The target is a four helix bundle protein from Acidobacteriota.

Target sequence: MMSENPIVSKSFAFALRTVKLCRILADEHKEYTLSRELLSSGTNIGRYVKAAVSGESRESFVQNMGKALQQADITEYWLQLISFAQLLNENEYESIERDRKEIAKMLTNIVKTSRGKL

Starting minibinder sequence: SESELDKLEDEMNSGIAKAFADAFLKIGDDELLELAVDILERKKEKGRSLNEQDDAIFDLYEKNRAKKRAQQ

Folding the sequences together gives this model.
């Protein structure tokens, strides 16, 4: 019997971490604009992973994993901006960015492997 | 260290292979299972030991091949 696959579990954990960070941005820093953007991109990674595993075709699987990867890349942009604006301390930034990078690396490999000989 | 990077890469590749194998079980598209096996074959070629999940994916592949041969 196979357990839940790591891309599903890791992307959900990252979405939850994103929710917590965005609450801190809103509550402690009164920052609502950047936090909204980060919330959207950071939780959509897992949303598209879920769509991929729920699909009915190989094409749907690959397309949704590609969308998840796009959201992971967008999340990097927002995390960097929030960190440079000093709304996130360096240790926390490095920790969440490490998680994002791992997920992005998995998604990149899934997409590349699915496209095969390109 | 290089040993630590190799272990992390192996764990990531096993996770990716599982994602493809799970997709095969849901969708039934043989190419998904072939992609899972391709990843694990590269792990084997590097001399890395296979975990229990990797072995289960190879078993699934062989059962699927046997089923296809019986249908020809």
């Amino acid at each position: 019997m196979m357990s839940e696959n790591p891309i599903v579990s890791k992307s959900f954990a990252f979405a939850l971490r994103t929710v917590k960070l965005c609450r801190i941005l809103a509550d402690e820093h009164k920052e609502y604009t950047l936090s909204r953007e980060l919330l959207s991109s950071g939780t959509n990674i897992g949303r598209y992973v879920k769509a991929a595993v729920s699909g009915e075709s190989r094409e749907s699987f690959v397309q949704n994993m590609g969308k998840a990867l796009q959201q992971a890349d967008i999340t990097e942009y927002w995390l960097q901006l929030i960190s440079f604006a000093q709304l996130l301390n360096e240790n926390e930034y490095e920790s969440i960015e490490r998680d994002r990078k791992e997920i992005a690396k998995m998604l990149t490999n899934i997409v590349k492997t699915s496209r095969g000989k390109l | 260290s290089e040993s630590e990077l190799d272990k992390l890469e192996d764990e990531m590749n096993s996770g990716i292979a599982k994602a493809f194998a799970d997709a095969f079980l849901k969708i039934g598209d043989d190419e998904l299972l072939e992609l899972a096996v391709d990843i694990l074959e590269r792990k084997k070629e590097k001399g890395r030991s296979l975990n229990e999940q990797d072995d289960a994916i190879f078993d699934l592949y062989e059962k699927n091949r046997a089923k296809k041969r019986a249908q020809q």

Every structure and every change in binding described here is a prediction, not a measurement.

## Positions 27 and 32

What does I27H/L32Y do to the starting binder? Computed binding goes down sharply. Binder I27, at the end of helix 1, rests against target E56 and S57, while L32 in helix 2 meets target R58. The variant cannot be placed reliably on the target. Aromatic rings may fit poorly here, but neither swap can be blamed alone. The starting design remains the incumbent, the best so far.

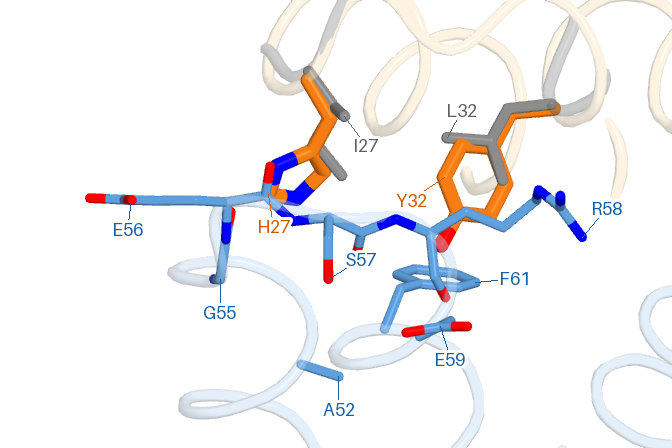
I27H/L32Y overlaid on the earlier pose near target E56, S57 and R58, with old side chains gray, new ones orange and target residues blue. These views use one predicted model apiece and draw its polar contacts as dashes; the description keeps to bonds found in a majority of the models.

## Positions 12 and 16

How does M12I/I16V fare in helix 1? It is predicted to be beneficial and becomes the incumbent. Binder position 12 still touches target K105 and M106, and position 16 still meets target M106, N109 and I110. Elsewhere, binder K18 gains contact with target P6, and binder E11 comes near the like-charged target E102. The compact, branched pair may let the helix settle better, though the contacts give no clear explanation.

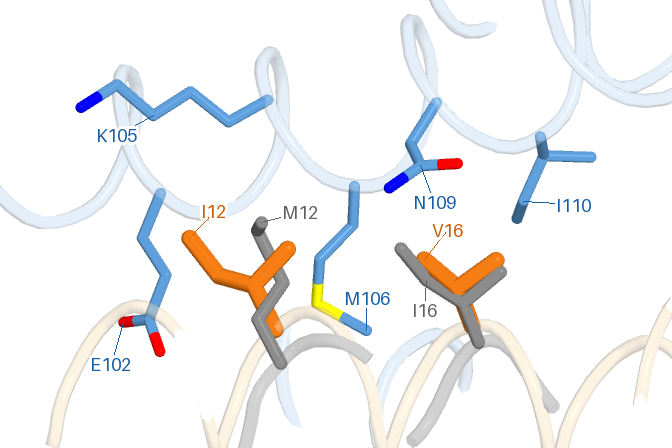
M12I/I16V beside target K105, M106, N109 and I110.

## Positions 18 and 19

What happens with K18M/A19L? Computed binding drops steeply, so the incumbent stays. Binder K18 touches target M2, N5 and P6 and hydrogen bonds to the S3 backbone, whereas methionine only grazes N5. Leucine at 19 presses into target N5, I7, F61 and I110, which alanine merely brushes, and reaches M65. Meanwhile, binder I12 loses target K105 and binder V16 loses target M106, suggesting that the added bulk levers the helix out of place.

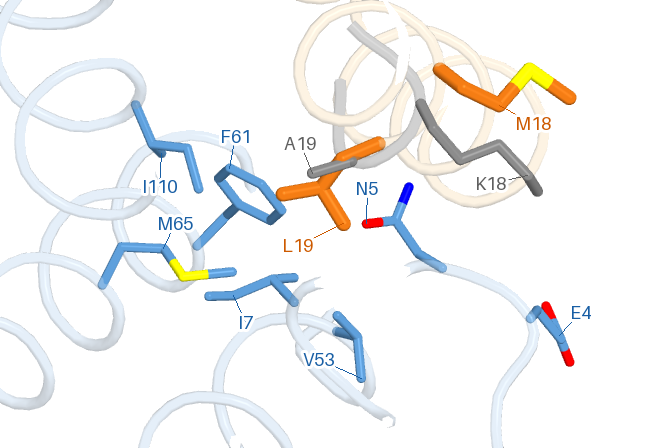
K18M/A19L among target N5, I7, F61, M65 and I110.

## Position 26

Does K26R make a difference? It is predicted to be neutral and is not kept. The binder's lysine lies against target V53 and S54. Arginine stays against S54 and hydrogen bonds to the backbone of target V53, S54 and G55. These bonds may only repay the cost of shedding water and immobilizing a flexible side chain.

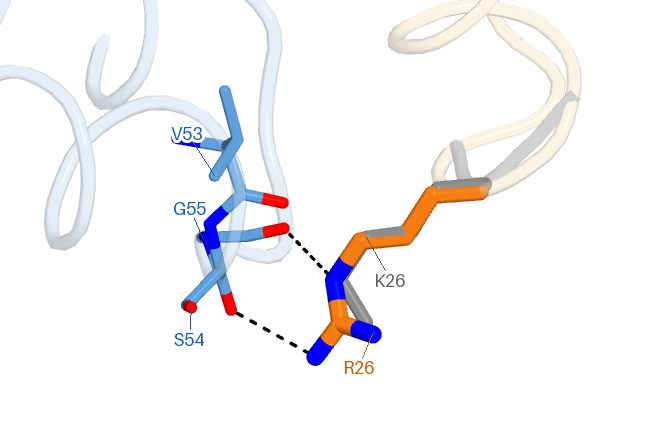
K26R beside target V53, S54 and G55.

## Positions 20 and 39

What is the effect of F20N/I39M? The pair is predicted to be strongly deleterious and is discarded. In the incumbent, binder F20 sits against target F61, I110 and T113, and I39 in helix 2 also touches T113. The variant has no dependable modelled placement. Taking an aromatic ring off this largely hydrophobic patch in favor of a small amide is a likely cause, although I39M may contribute.

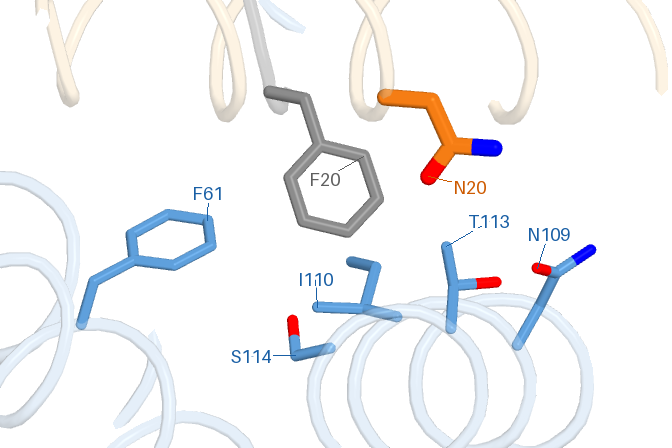
F20N overlaid on the earlier pose near target F61, I110 and T113.

## Positions 20 and 22

How about F20L/D22I? Computed binding falls far below the incumbent's, and the variant's position on the target is uncertain. Leucine keeps binder position 20 hydrophobic but may not span target F61, I110 and T113 as the ring does. Binder D22 only skims target M2 and N5, so suspicion falls mainly on F20L, without proof.

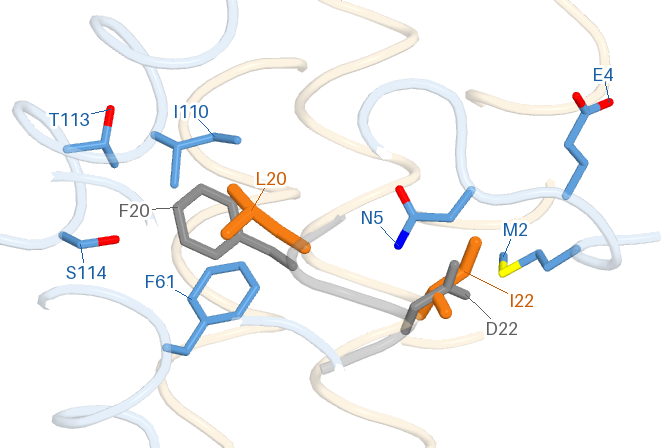
F20L/D22I with target M2, N5, F61, I110 and T113.

## Positions 22 and 53

Where does D22M/Q53D lead? Computed binding goes up, and both swaps enter the incumbent. Binder M22 settles against target N5, which aspartate only skimmed. In helix 3, D53 lightly touches target M1, where glutamine had no stable partner. Binder K18 trades its contact with target N5 for a hydrogen bond to the E4 backbone, and binder A21 meets target M2. Methionine's flexible, nonpolar chain may suit the target's N-terminal loop, but the gain belongs to the pair.

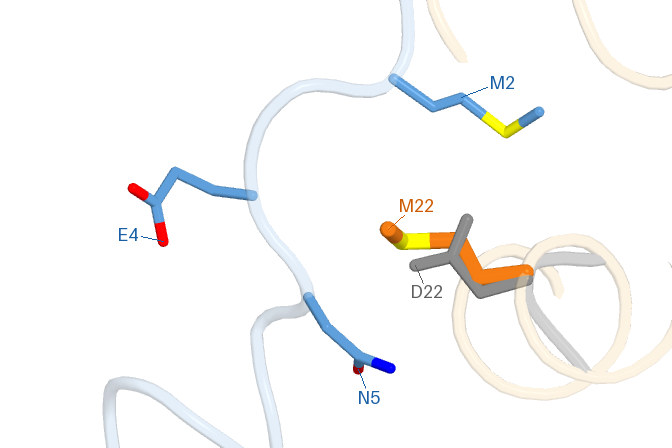
D22M beside target M2, E4 and N5.

## Position 22

What does M22T do? It is predicted to be deleterious, so methionine stays. Threonine makes only glancing contact with target M2 and N5, and new hydrogen bonds from binder K18 and D53 to target S3 do not compensate. This lone swap shows that position 22 matters in the model, perhaps because methionine reaches farther and suits a helix better.

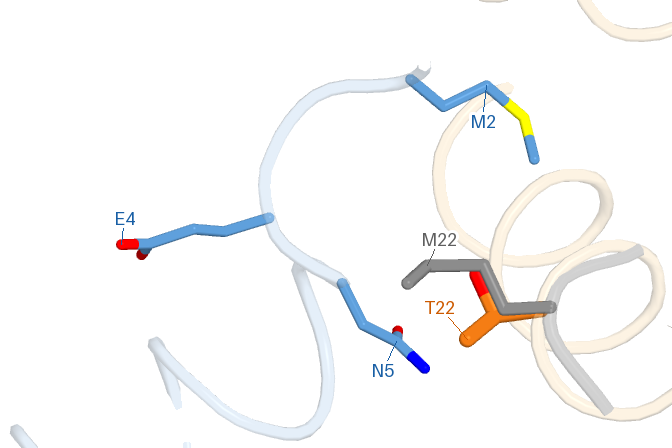
M22T near target M2, E4 and N5.

## Position 26 revisited

How does K26R behave now that the incumbent carries M22 and D53? Computed binding is essentially unchanged, and lysine is retained. Where lysine leans on target V53 and S54, arginine touches S54, hydrogen bonds to the S54 and G55 backbone and forms a salt bridge with target E56. Competition from water may leave these polar contacts with little net value.

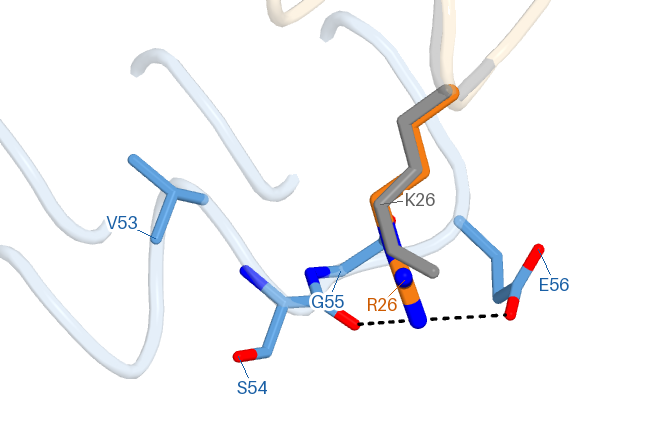
K26R with target V53, S54, G55 and E56.

## Position 27

What follows from I27N alone? It is predicted to be severely deleterious and is dropped. Binder I27 lies along target E56 and S57, but with asparagine no trustworthy complex emerges. Even polar residues offer carbon atoms for a nonpolar side chain to cover, which may be isoleucine's role. The result also suggests that I27H could account for the loss with I27H/L32Y.

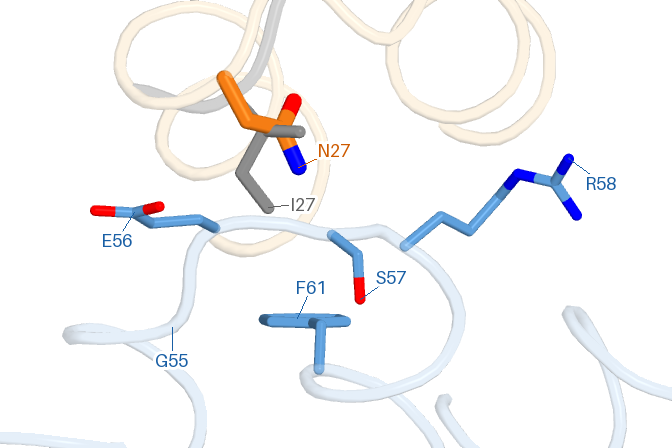
I27N overlaid on the earlier pose near target E56, S57 and F61.

## Positions 12 and 19

How does the binder respond to I12F/A19Y? Computed binding goes down heavily, and the incumbent stands. Binder I12 meets target K105 and M106, while A19 sits just within reach of target N5, I7, F61 and I110. The variant's arrangement is too uncertain to supply new contacts. Crowding at 19 would agree with K18M/A19L, though neither variant isolates that position.

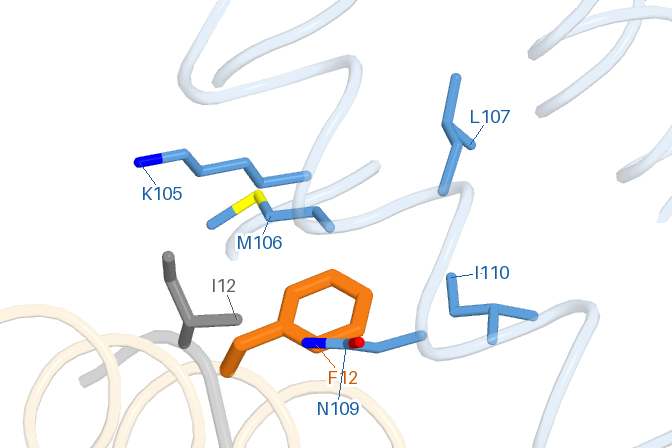
I12F beside target K105, M106, N109 and I110.

## Positions 15 and 23

What comes of G15Y/A23E? It is predicted to be strongly deleterious, and neither swap is kept. Binder G15 has faint contact with target P6 and M106, while tyrosine engages both and adds K10. Glutamate at 23 touches target F61, as alanine does. Binder K26 loses target S54 and bonds to the V53 backbone. Placing a charge against the nonpolar F61 ring is probably costly, and tyrosine may overfill a close approach.

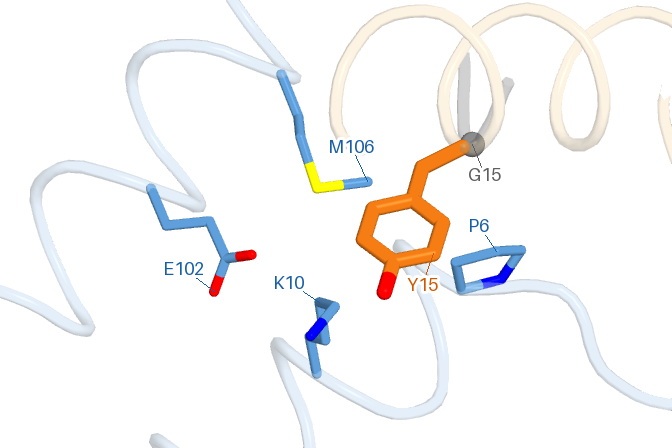
G15Y among target P6, K10, E102 and M106.

## Positions 22 and 57

Which way does M22Q/I57V move the prediction? Computed binding goes down, leaving the incumbent in place. Glutamine at 22 keeps the contact with target N5 and adds M2, but shortening binder I57 in helix 3 removes its own hold on target M2. That loss, the greater polarity at 22, or both could be responsible.

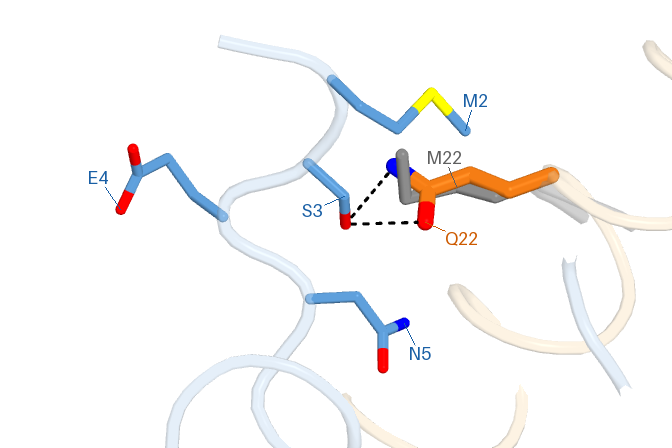
M22Q alongside target M2, S3, E4 and N5.

## Positions 20 and 42

What about F20K/R42H? The variant is predicted to be highly deleterious and is set aside. Binder R42 in helix 2 only grazes target T113, whereas F20 covers target F61, I110 and T113. No credible placement is found after the swaps, and a lysine charge on that patch is the likelier cause. Each replacement of F20 has accompanied a large loss, though always with a second swap.

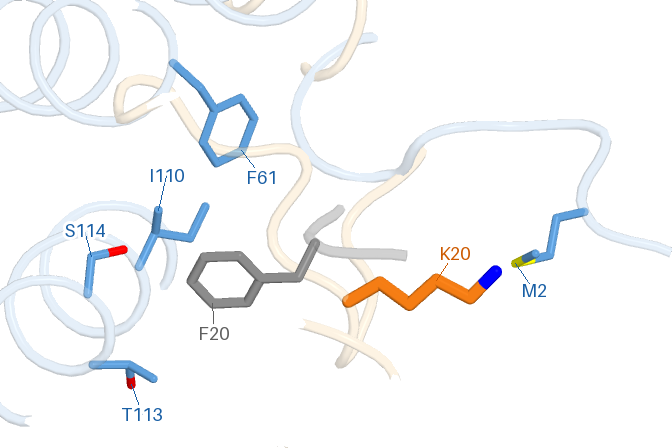
F20K overlaid on the earlier pose near target F61, I110 and T113.

## Position 11

What does the charge reversal E11R do? It is predicted to be beneficial and joins the incumbent. Binder E11 in helix 1 sits near target E102, another negative charge, and arginine turns that pairing into a salt bridge. R11 also approaches the positive target K10, but the gain at E102 appears to outweigh this repulsion.

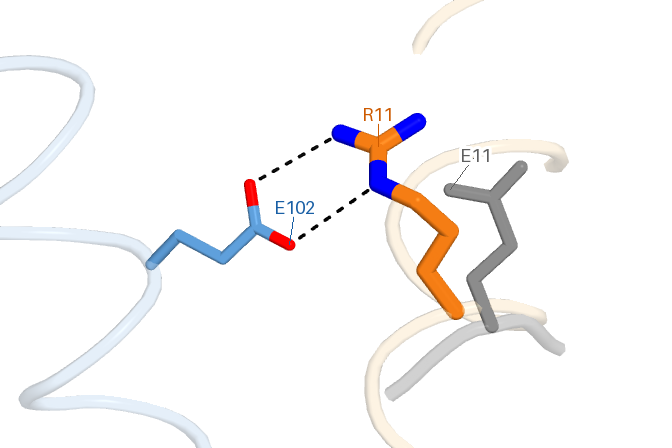
E11R beside target E102.

## Position 18

How does K18I compare with the incumbent? It is predicted to be neutral and is not adopted. Isoleucine keeps lysine's contacts with target M2 and P6 but gives up E4, including the backbone hydrogen bond. Binder M22 gains target M2 and binder A56 gains target M1, while binder K26 loses target V53. Lysine thus seems dispensable at 18, which points toward A19L as the problem in K18M/A19L.

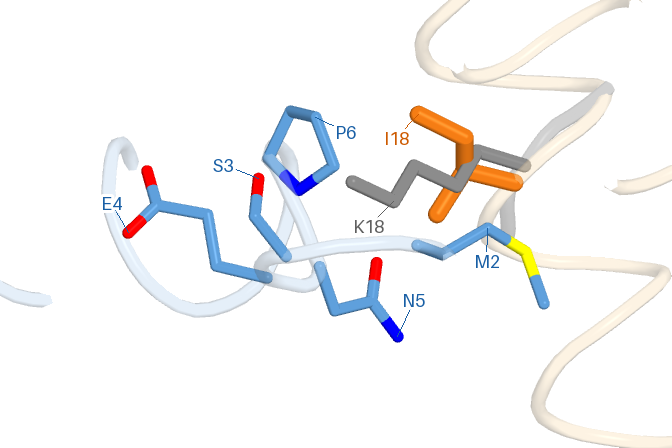
K18I near target M2, E4 and P6.

## The best design

Which design comes out ahead? It carries E11R/M12I/I16V/D22M/Q53D, with computed binding far above the start and a confidently modelled interface.

Final sequence: SESELDKLEDRINSGVAKAFAMAFLKIGDDELLELAVDILERKKEKGRSLNEDDDAIFDLYEKNRAKKRAQQ

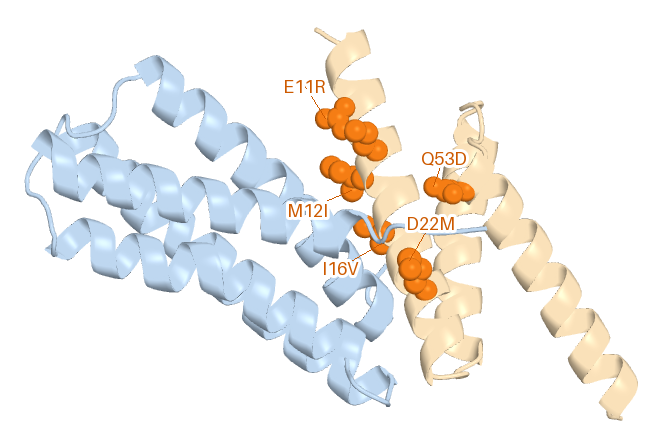
The whole final complex, with the target pale blue, the binder pale orange and side chains that differ from the start as orange spheres.

## What the target wants

What should a binder offer this target? The predictions favor a largely nonpolar face on helix 1. Branched I12 and V16 lie along the target helix around M106, aromatic F20 covers target F61, I110 and T113, M22 reaches target E4 and N5, and I27 rests on target E56 and S57. At the edges, binder R11 forms a salt bridge with target E102, as does the untested D29 with target R58. Further support comes from binder L32 on target R58, L35 and I39 on target T113, and I57 on target M2.

The predictions also favor keeping binder G15, A19 and A23 small and F20 intact, although that evidence comes from paired swaps. They argue against an acidic side chain at 11 and short polar ones at 22 or 27. Positions 18 and 26 tolerate some change, but extra hydrogen bonds from 26 bring no computed gain.